# Nanobody substitutions against a galectin-4-like protein

Target, galectin-4-like from Dendropsophus ebraccatus: MMAKNHKSDQQEKTSPEAAMTLYASKGPYEAIFAANFGVYQSVTIIGHIPEDSNGLTVNLIKSKTCEIYHHLRIRLDENRTVRNSYLNGSWGIENWDTPVTGFERGKDFMMEIKNEGAGVSVYGNGIFSFSFNHRKPFNEIDTVQLSGDCKFYSLQF

Starting nanobody, numbered sequentially rather than by an antibody scheme: EVQLVESGGGLVQTGGSLRLSCTASGSISSIYEMGWYRQVPGTQYELVAGITNDGQIYYEDSVKGRFTISRDNAKNTLYLQMNSLKPEDTGMYYCAGRLSPRDDSSWGQGTQVTVSS

The two are predicted to dock like this:
Amino acid sequence: MMAKNHKSDQQEKTSPEAAMTLYASKGPYEAIFAANFGVYQSVTIIGHIPEDSNGLTVNLIKSKTCEIYHHLRIRLDENRTVRNSYLNGSWGIENWDTPVTGFERGKDFMMEIKNEGAGVSVYGNGIFSFSFNHRKPFNEIDTVQLSGDCKFYSLQF
Amino acid sequence: EVQLVESGGGLVQTGGSLRLSCTASGSISSIYEMGWYRQVPGTQYELVAGITNDGQIYYEDSVKGRFTISRDNAKNTLYLQMNSLKPEDTGMYYCAGRLSPRDDSSWGQGTQVTVSS
Repeated sequence: MMAKNHKSDQQEKTSPEAAMTLYASKGPYEAIFAANFGVYQSVTIIGHIPEDSNGLTVNLIKSKTCEIYHHLRIRLDENRTVRNSYLNGSWGIENWDTPVTGFERGKDFMMEIKNEGAGVSVYGNGIFSFSFNHRKPFNEIDTVQLSGDCKFYSLQF
Repeated sequence: EVQLVESGGGLVQTGGSLRLSCTASGSISSIYEMGWYRQVPGTQYELVAGITNDGQIYYEDSVKGRFTISRDNAKNTLYLQMNSLKPEDTGMYYCAGRLSPRDDSSWGQGTQVTVSS
């Protein structure tokens, strides 16, 4: 499931490729950014969280090296949001917050992951949930991966 | 998957102490994160304290300075030393652990802590 990248040098502003329709299943799904994940650009994920869900994961990665620049996880069973990185063959220091905000079992969600320059901010249904600083240059991020105990409907970037 | 068994709960008066133990089926030095959670039935789990395999330790604010998390790798055991206990500390205490940051947590059965006034 890969968007064809036909980008010019001026394509990095606000016109992402069309949203990908997903098949209402828990994934995994993977998509390649058509343009760089630039400052103030967002990844938007729409889906549904079942009543018994343990949560979901979004990875922002550099696909060539399989490095995870942002490992973003909603852990509903732990009532925590957790974030980490997998760089140079090792996990970094884990950041987390509790309680989970913006994501609830039994509800539809719209998750927005916005590049703020210094890091990402994550929103659930418009409610700020958590942030996570960039640990390596964000212009190297080329791929988003989705997984978890939820139904994914669409991915837009 | 890691099997976890808690022990050491009980009834104690306010101001007293308890030590909880959590024994793992495998080597705890290879488990990325272990922690203690507590719950009053009908409420969400509250993270009490945690420790990562590189020794990073964290506490929930209301227990900081009273509770100490530690582990003994040779005994495959995680501990929670609970001092200066208050009635608000009453609840079921669970040990949980994750083999890696991407894994789901395994949970023990829980051990009851009751603090009387």

All structures and binding effects here were computed, and experiments might show something different.

## 1. Tyr58Asn + Ser105Met

Following Tyr58Asn + Ser105Met, the complex showed far weaker predicted binding than the start. The binder's Tyr58, in CDR2, had rested against target Trp96, and its Ser105, in CDR3, had hydrogen-bonded to target Glu78. The variant could not be placed reliably, and losing either contact may have mattered.

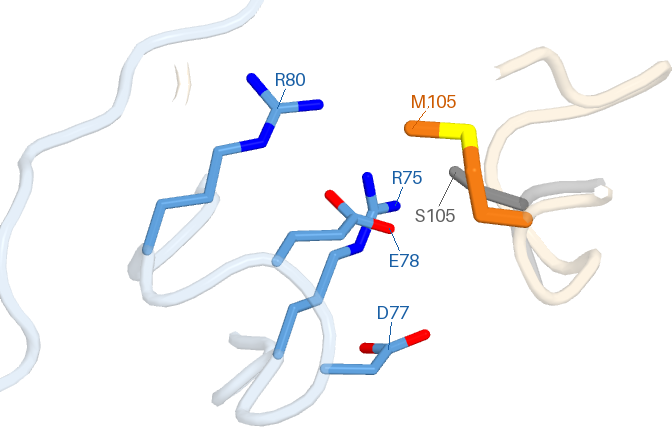
Ser105Met, with the old side chain in gray, the new in orange, and target Arg75, Asp77, Glu78 and Arg80 in blue. Each close-up shows one of several predicted models, with close polar atoms joined by dashes; the text follows the consensus of the predictions, so the two can differ.

## 2. Tyr32Leu + Arg102Phe

The Tyr32Leu + Arg102Phe change seemed to hurt predicted binding badly, so the starting design stayed. In CDR1, Tyr32 had hydrogen-bonded to target Asn84 and touched Glu94. In CDR3, Arg102 had lain against target Trp91, with a backbone hydrogen bond to Arg73. No dependable arrangement emerged to show what replaced these contacts.

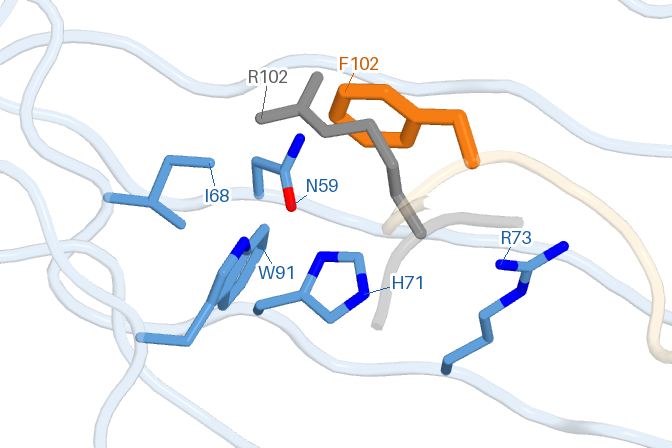
Arg102Phe, overlaid on the earlier pose, with target Asn59, Ile68, His71, Arg73 and Trp91.

## 3. Glu33Ile + Arg102Ile

The Glu33Ile + Arg102Ile variant was modelled as a far stronger binder and became the best design so far. In CDR1, Ile33 gave up a salt bridge to target Arg80, but packed against Trp96 and removed a negative charge near Glu78 and Glu94. The binder's Ile102 kept the contacts with target Arg73 and Trp91 while shedding a positive charge. Either substitution could have eased repulsion, and the binder's Arg98 also gained a salt bridge to target Glu78.

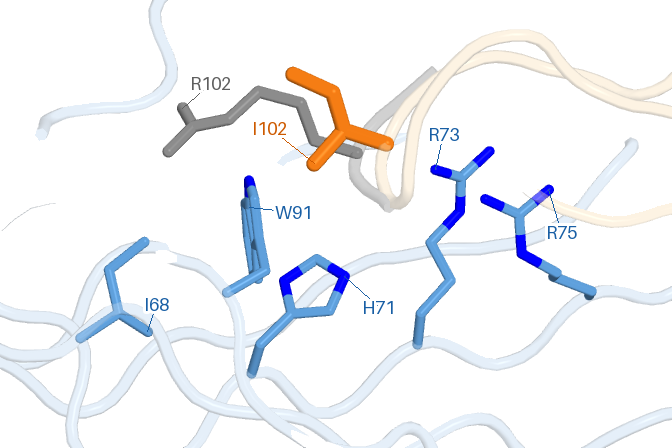
Arg102Ile with target Ile68, His71, Arg73, Arg75 and Trp91.

## 4. Pro101Arg + Asp103Thr

With Pro101Arg + Asp103Thr installed, the binder was predicted to be far inferior to the best design so far, and its placement was uncertain. Both original CDR3 residues had made backbone hydrogen bonds to target Arg75, and the proline had also touched Trp91. A more flexible, more positive loop probably suited this arginine-rich surface poorly.

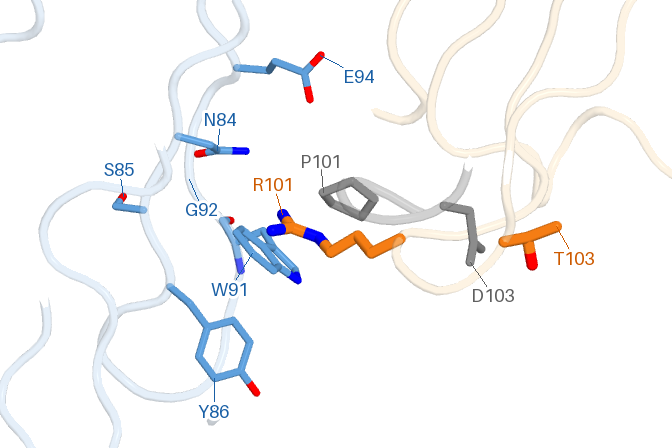
Pro101Arg + Asp103Thr, overlaid on the earlier pose, with target Asn84, Ser85, Tyr86, Trp91, Gly92 and Glu94.

## 5. Gly50Trp + Asp104Trp

Against the best design so far, Gly50Trp + Asp104Trp was computed to be much worse, with no trustworthy binding geometry. Gly50, in CDR2, had only grazed target Trp96, while Asp104, in CDR3, had formed a salt bridge with target Arg73. The pair removed that charge pairing and may have crowded the interface.

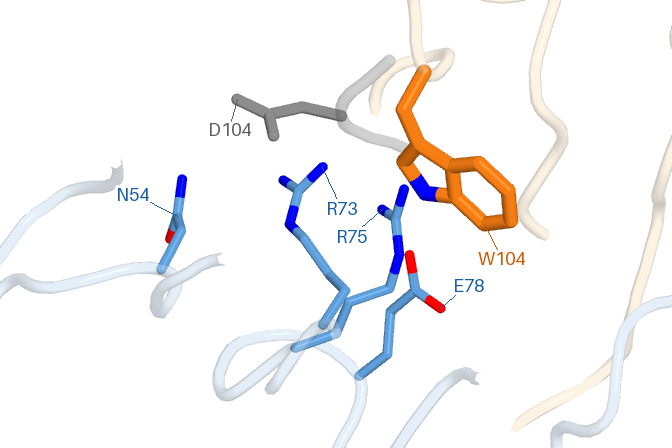
Asp104Trp, overlaid on the earlier pose, with target Asn54, Arg73, Arg75 and Glu78.

## 6. Arg98Trp + Asp103Gln

When Arg98Trp + Asp103Gln went into CDR3, predicted affinity fell sharply and the binder's position became unclear. Arg98 had lain against the like-charged target Arg75 but formed salt bridges with Glu78 and Glu94, which tryptophan cannot do. That loss was a plausible cause, although the binder's Asp103, with its backbone bond to target Arg75, changed too.

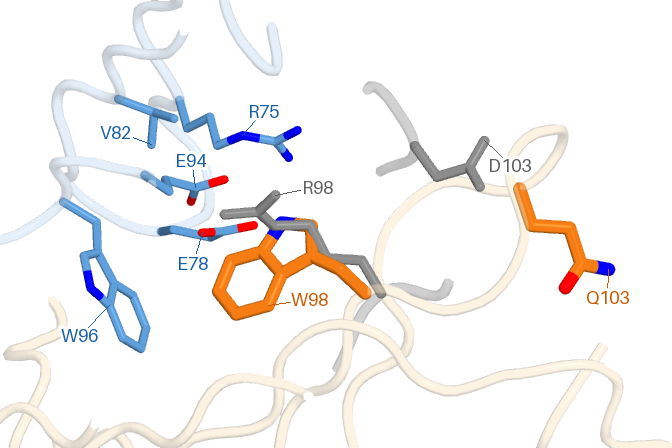
Arg98Trp + Asp103Gln, overlaid on the earlier pose, with target Arg75, Glu78, Val82, Glu94 and Trp96.

## 7. Ile33Glu + Ile102Glu

Following Ile33Glu + Ile102Glu, predicted binding improved over design 3, and both substitutions were carried forward. Glu33 recovered its salt bridge to target Arg80, Glu102 kept the contacts with target Arg73 and Trp91, and framework Trp107 gained a hydrogen bond to target Asp77. The binder now differed from the start only by Arg102Glu, which isolated the gain over the start to that substitution. An acid probably suited the neighborhood of target Arg73 and Arg75 better than another arginine did.

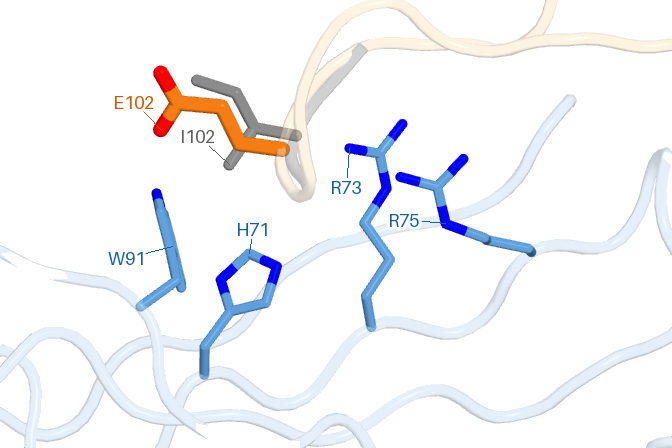
Ile102Glu with target His71, Arg73, Arg75 and Trp91.

## 8. Tyr32Met + Asp103Glu

The Tyr32Met + Asp103Glu change appeared to hurt modelled binding greatly relative to design 7. Tyr32 had by then only brushed target Asn84 and Glu94, and Met32 settled against target Trp91 instead. Glu103 preserved the backbone bond to target Arg75. With other contacts gained as well, the interface did not explain the decline.

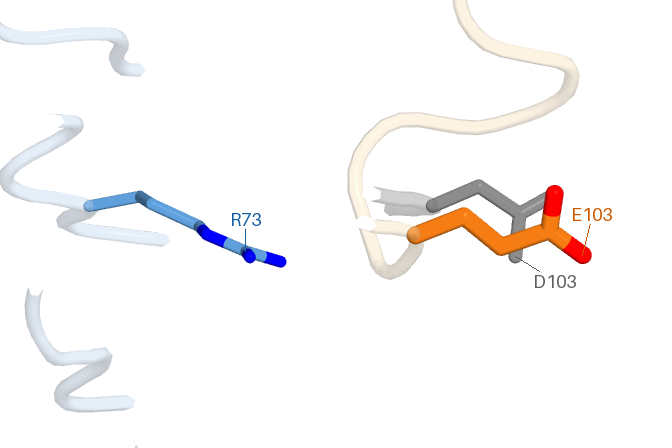
Asp103Glu with target Arg73.

## 9. Tyr32His + Asp103Ser

The Tyr32His + Asp103Ser variant, modelled with the target, was seemingly a weaker binder than design 7. His32 lightly touched target Glu94, and Ser103 kept the backbone bond to target Arg75. Losing a negative charge near the target's arginines may have contributed, but the contacts changed little.

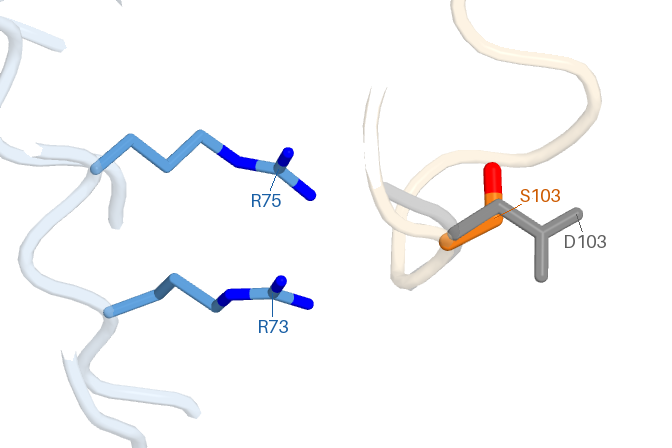
Asp103Ser with target Arg73 and Arg75.

## 10. Ser29Phe + Tyr58Lys

With Ser29Phe + Tyr58Lys in place, the binder was expected to be far poorer, and no convincing complex emerged. Ser29, in CDR1, had made no consistent target contact, whereas Tyr58 had packed against target Trp96. Losing that aromatic pairing seemed the likelier cause, though it was not tested alone.

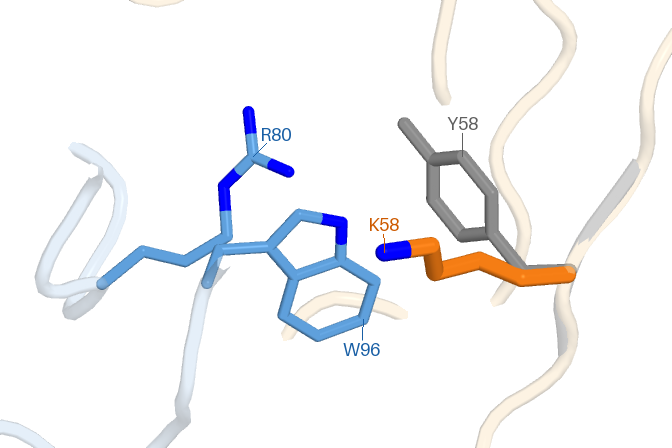
Tyr58Lys, overlaid on the earlier pose, with target Arg80 and Trp96.

## 11. Tyr32Trp + Asp104Gly

Compared with the best design so far, Tyr32Trp + Asp104Gly was predicted to be far worse and could not be positioned with confidence. Glycine could not keep Asp104's salt bridge to target Arg73, and tryptophan added bulk where Tyr32 had skimmed target Asn84 and Glu94. Either could have been responsible.

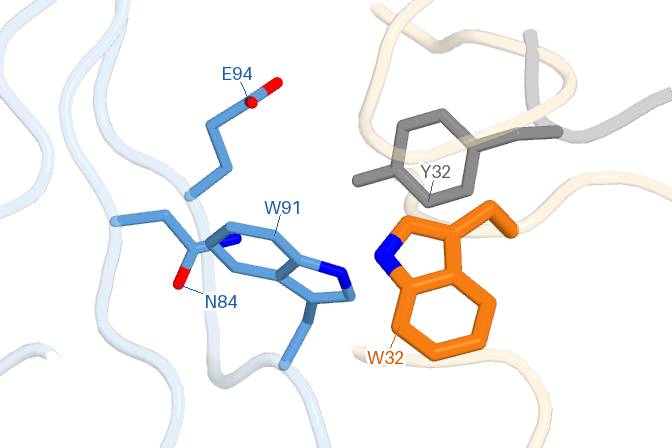
Tyr32Trp with target Asn84, Trp91 and Glu94.

## 12. Tyr32Trp + Ser105Ile

When Tyr32Trp + Ser105Ile was introduced, computed affinity dropped steeply and the binding mode was unresolved. Isoleucine lacked the hydroxyl that had probably linked Ser105 to target Glu78. However, the binder's Trp32 was shared with design 11 and might have accounted for both results.

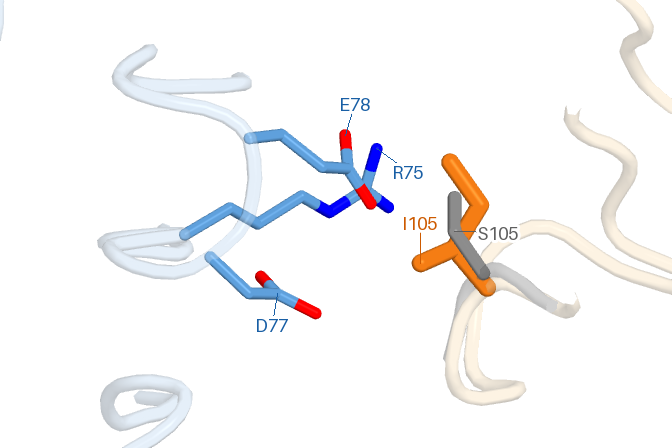
Ser105Ile with target Arg75, Asp77 and Glu78.

## 13. Tyr32Gln + Tyr58Gln

Following Tyr32Gln + Tyr58Gln, predicted binding was severely impaired, and design 7 remained the best design so far. Gln32 made only glancing contact with target Trp91, while Gln58 both touched and hydrogen-bonded to target Trp96. The new polar contact apparently did not make up for two lost aromatic rings.

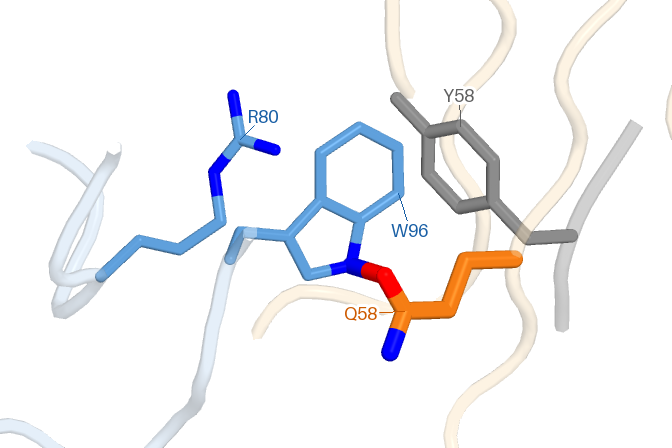
Tyr58Gln with target Arg80 and Trp96.

## 14. Ile31Phe + Glu102Asp

The Ile31Phe + Glu102Asp change seemed to help predicted binding, and this became the best design so far. Position 31, in CDR1, had no lasting target contact before or after. Asp102 kept the backbone bond to target Arg73 and the packing against Trp91, carrying the same charge on a shorter side chain. The unchanged contacts did not reveal which substitution helped.

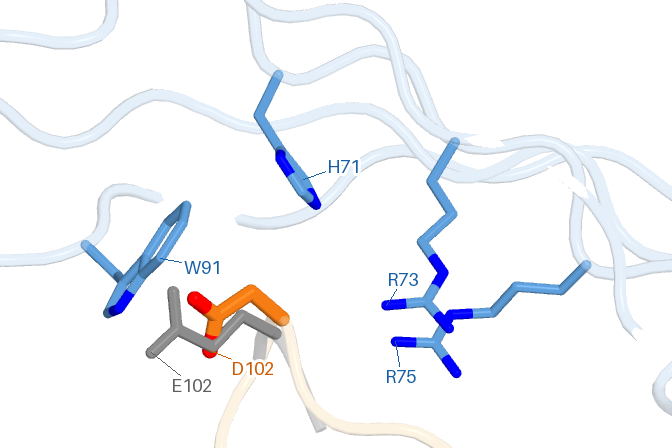
Glu102Asp with target His71, Arg73, Arg75 and Trp91.

## 15. Tyr58Lys + Asp102Glu

The Tyr58Lys + Asp102Glu variant was modelled as a much weaker binder than design 14. Lys58 still touched target Trp96 and added a salt bridge to Asp97, while Glu102 held the contacts with target Arg73 and Trp91. Since Glu102 had served well in design 7, losing the tyrosine ring was the stronger suspect, though both may have contributed.

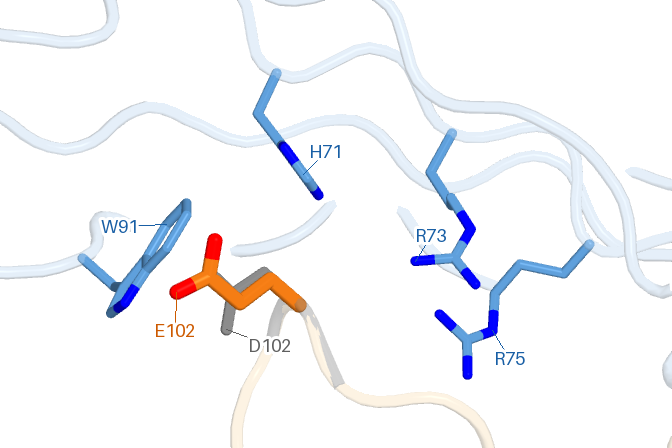
Asp102Glu with target His71, Arg73, Arg75 and Trp91.

## 16. Tyr32Trp + Glu33Ile

With Tyr32Trp + Glu33Ile installed, the binder was predicted to be far inferior. Trp32 lay against target Trp91 and hydrogen-bonded to Glu94, and Ile33 again traded the salt bridge with target Arg80 for contact with Trp96. The binder's Trp107 lost its hydrogen bond to target Asp77. Ile33 had been tolerated in design 3, which pointed tentatively to Trp32 despite its new contacts.

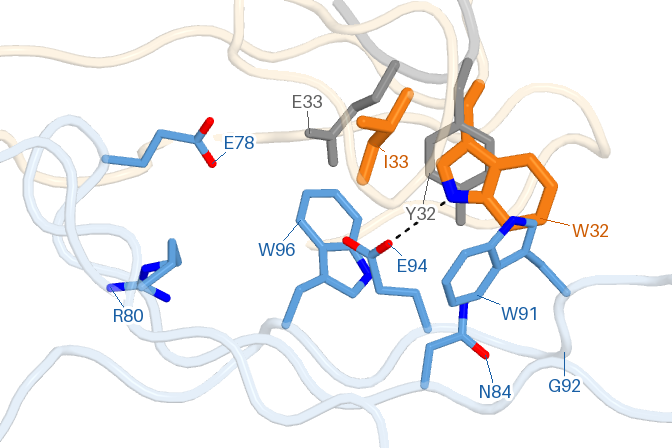
Tyr32Trp + Glu33Ile with target Glu78, Arg80, Asn84, Trp91, Gly92, Glu94 and Trp96.

## 17. Glu33Asp + Asp103Ser

Set against the best design so far, Glu33Asp + Asp103Ser was computed to be much worse. Asp33 retained the salt bridge to target Arg80, and Ser103 retained the backbone bond to target Arg75, so the contacts offered no clear cause. As in design 9, the lost charge at binder position 103 may have mattered.

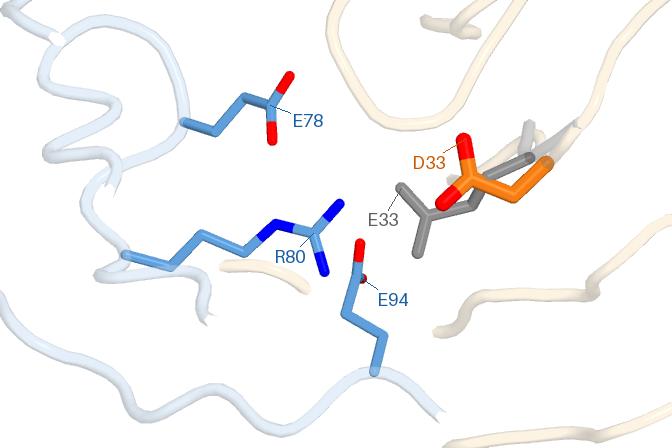
Glu33Asp with target Glu78, Arg80 and Glu94.

## 18. Pro101Leu + Asp102Arg

When Pro101Leu + Asp102Arg was put into the binder, predicted affinity fell heavily, leaving no reliable model of the complex. Both original residues had packed against target Trp91, with backbone bonds to Arg75 and Arg73 respectively. Restoring arginine probably brought back repulsion, and removing proline may have loosened the loop.

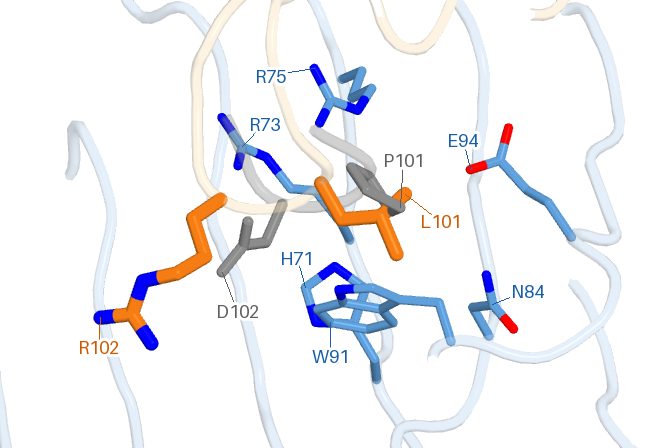
Pro101Leu + Asp102Arg, overlaid on the earlier pose, with target His71, Arg73, Arg75, Asn84, Trp91 and Glu94.

## What the predictions favored

Design 14 was the best overall. It differed from the start by Ile31Phe + Arg102Asp and was predicted to bind far better, through a confidently modelled interface.

Final sequence: EVQLVESGGGLVQTGGSLRLSCTASGSISSFYEMGWYRQVPGTQYELVAGITNDGQIYYEDSVKGRFTISRDNAKNTLYLQMNSLKPEDTGMYYCAGRLSPDDDSSWGQGTQVTVSS

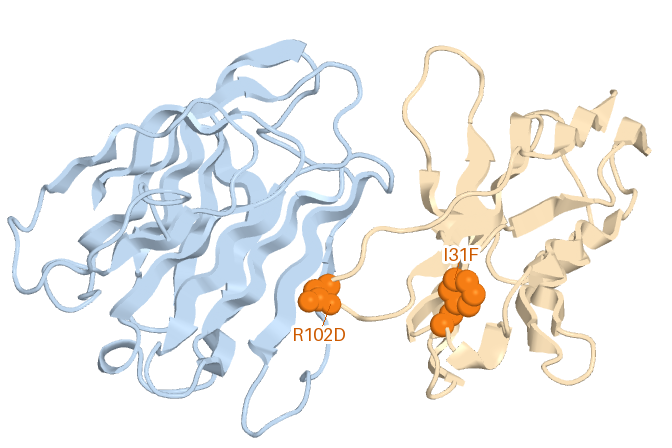
The final complex, with the target in pale blue, the binder in pale orange, and the Ile31Phe + Arg102Asp side chains as orange spheres.

The predictions favored an acidic CDR3 facing target Arg73 and Arg75, most clearly through aspartate or glutamate at binder position 102. Binder residues 101 to 103 made backbone hydrogen bonds to those arginines, Pro101 and Asp102 packed against target Trp91, and Asp104 paired with target Arg73.

Around that loop, the favored binder kept a positive Arg98 for target Glu94 and a small, polar Ser105 for target Glu78. Its Glu33 paired with target Arg80, although isoleucine was tolerated there in one design. Aromatic and hydrophobic side chains supplied further packing: Tyr58 and framework Leu47 met target Trp96, while framework Tyr37 and Trp107 met target Glu78.

The predictions argued against arginine at binder position 102. Every design that replaced Tyr32, Tyr58, Arg98, Pro101, Asp103, Asp104 or Ser105 also lost ground, even when it gained contacts. Those substitutions always came in pairs, so the results favored keeping these residues without proving any one of them essential.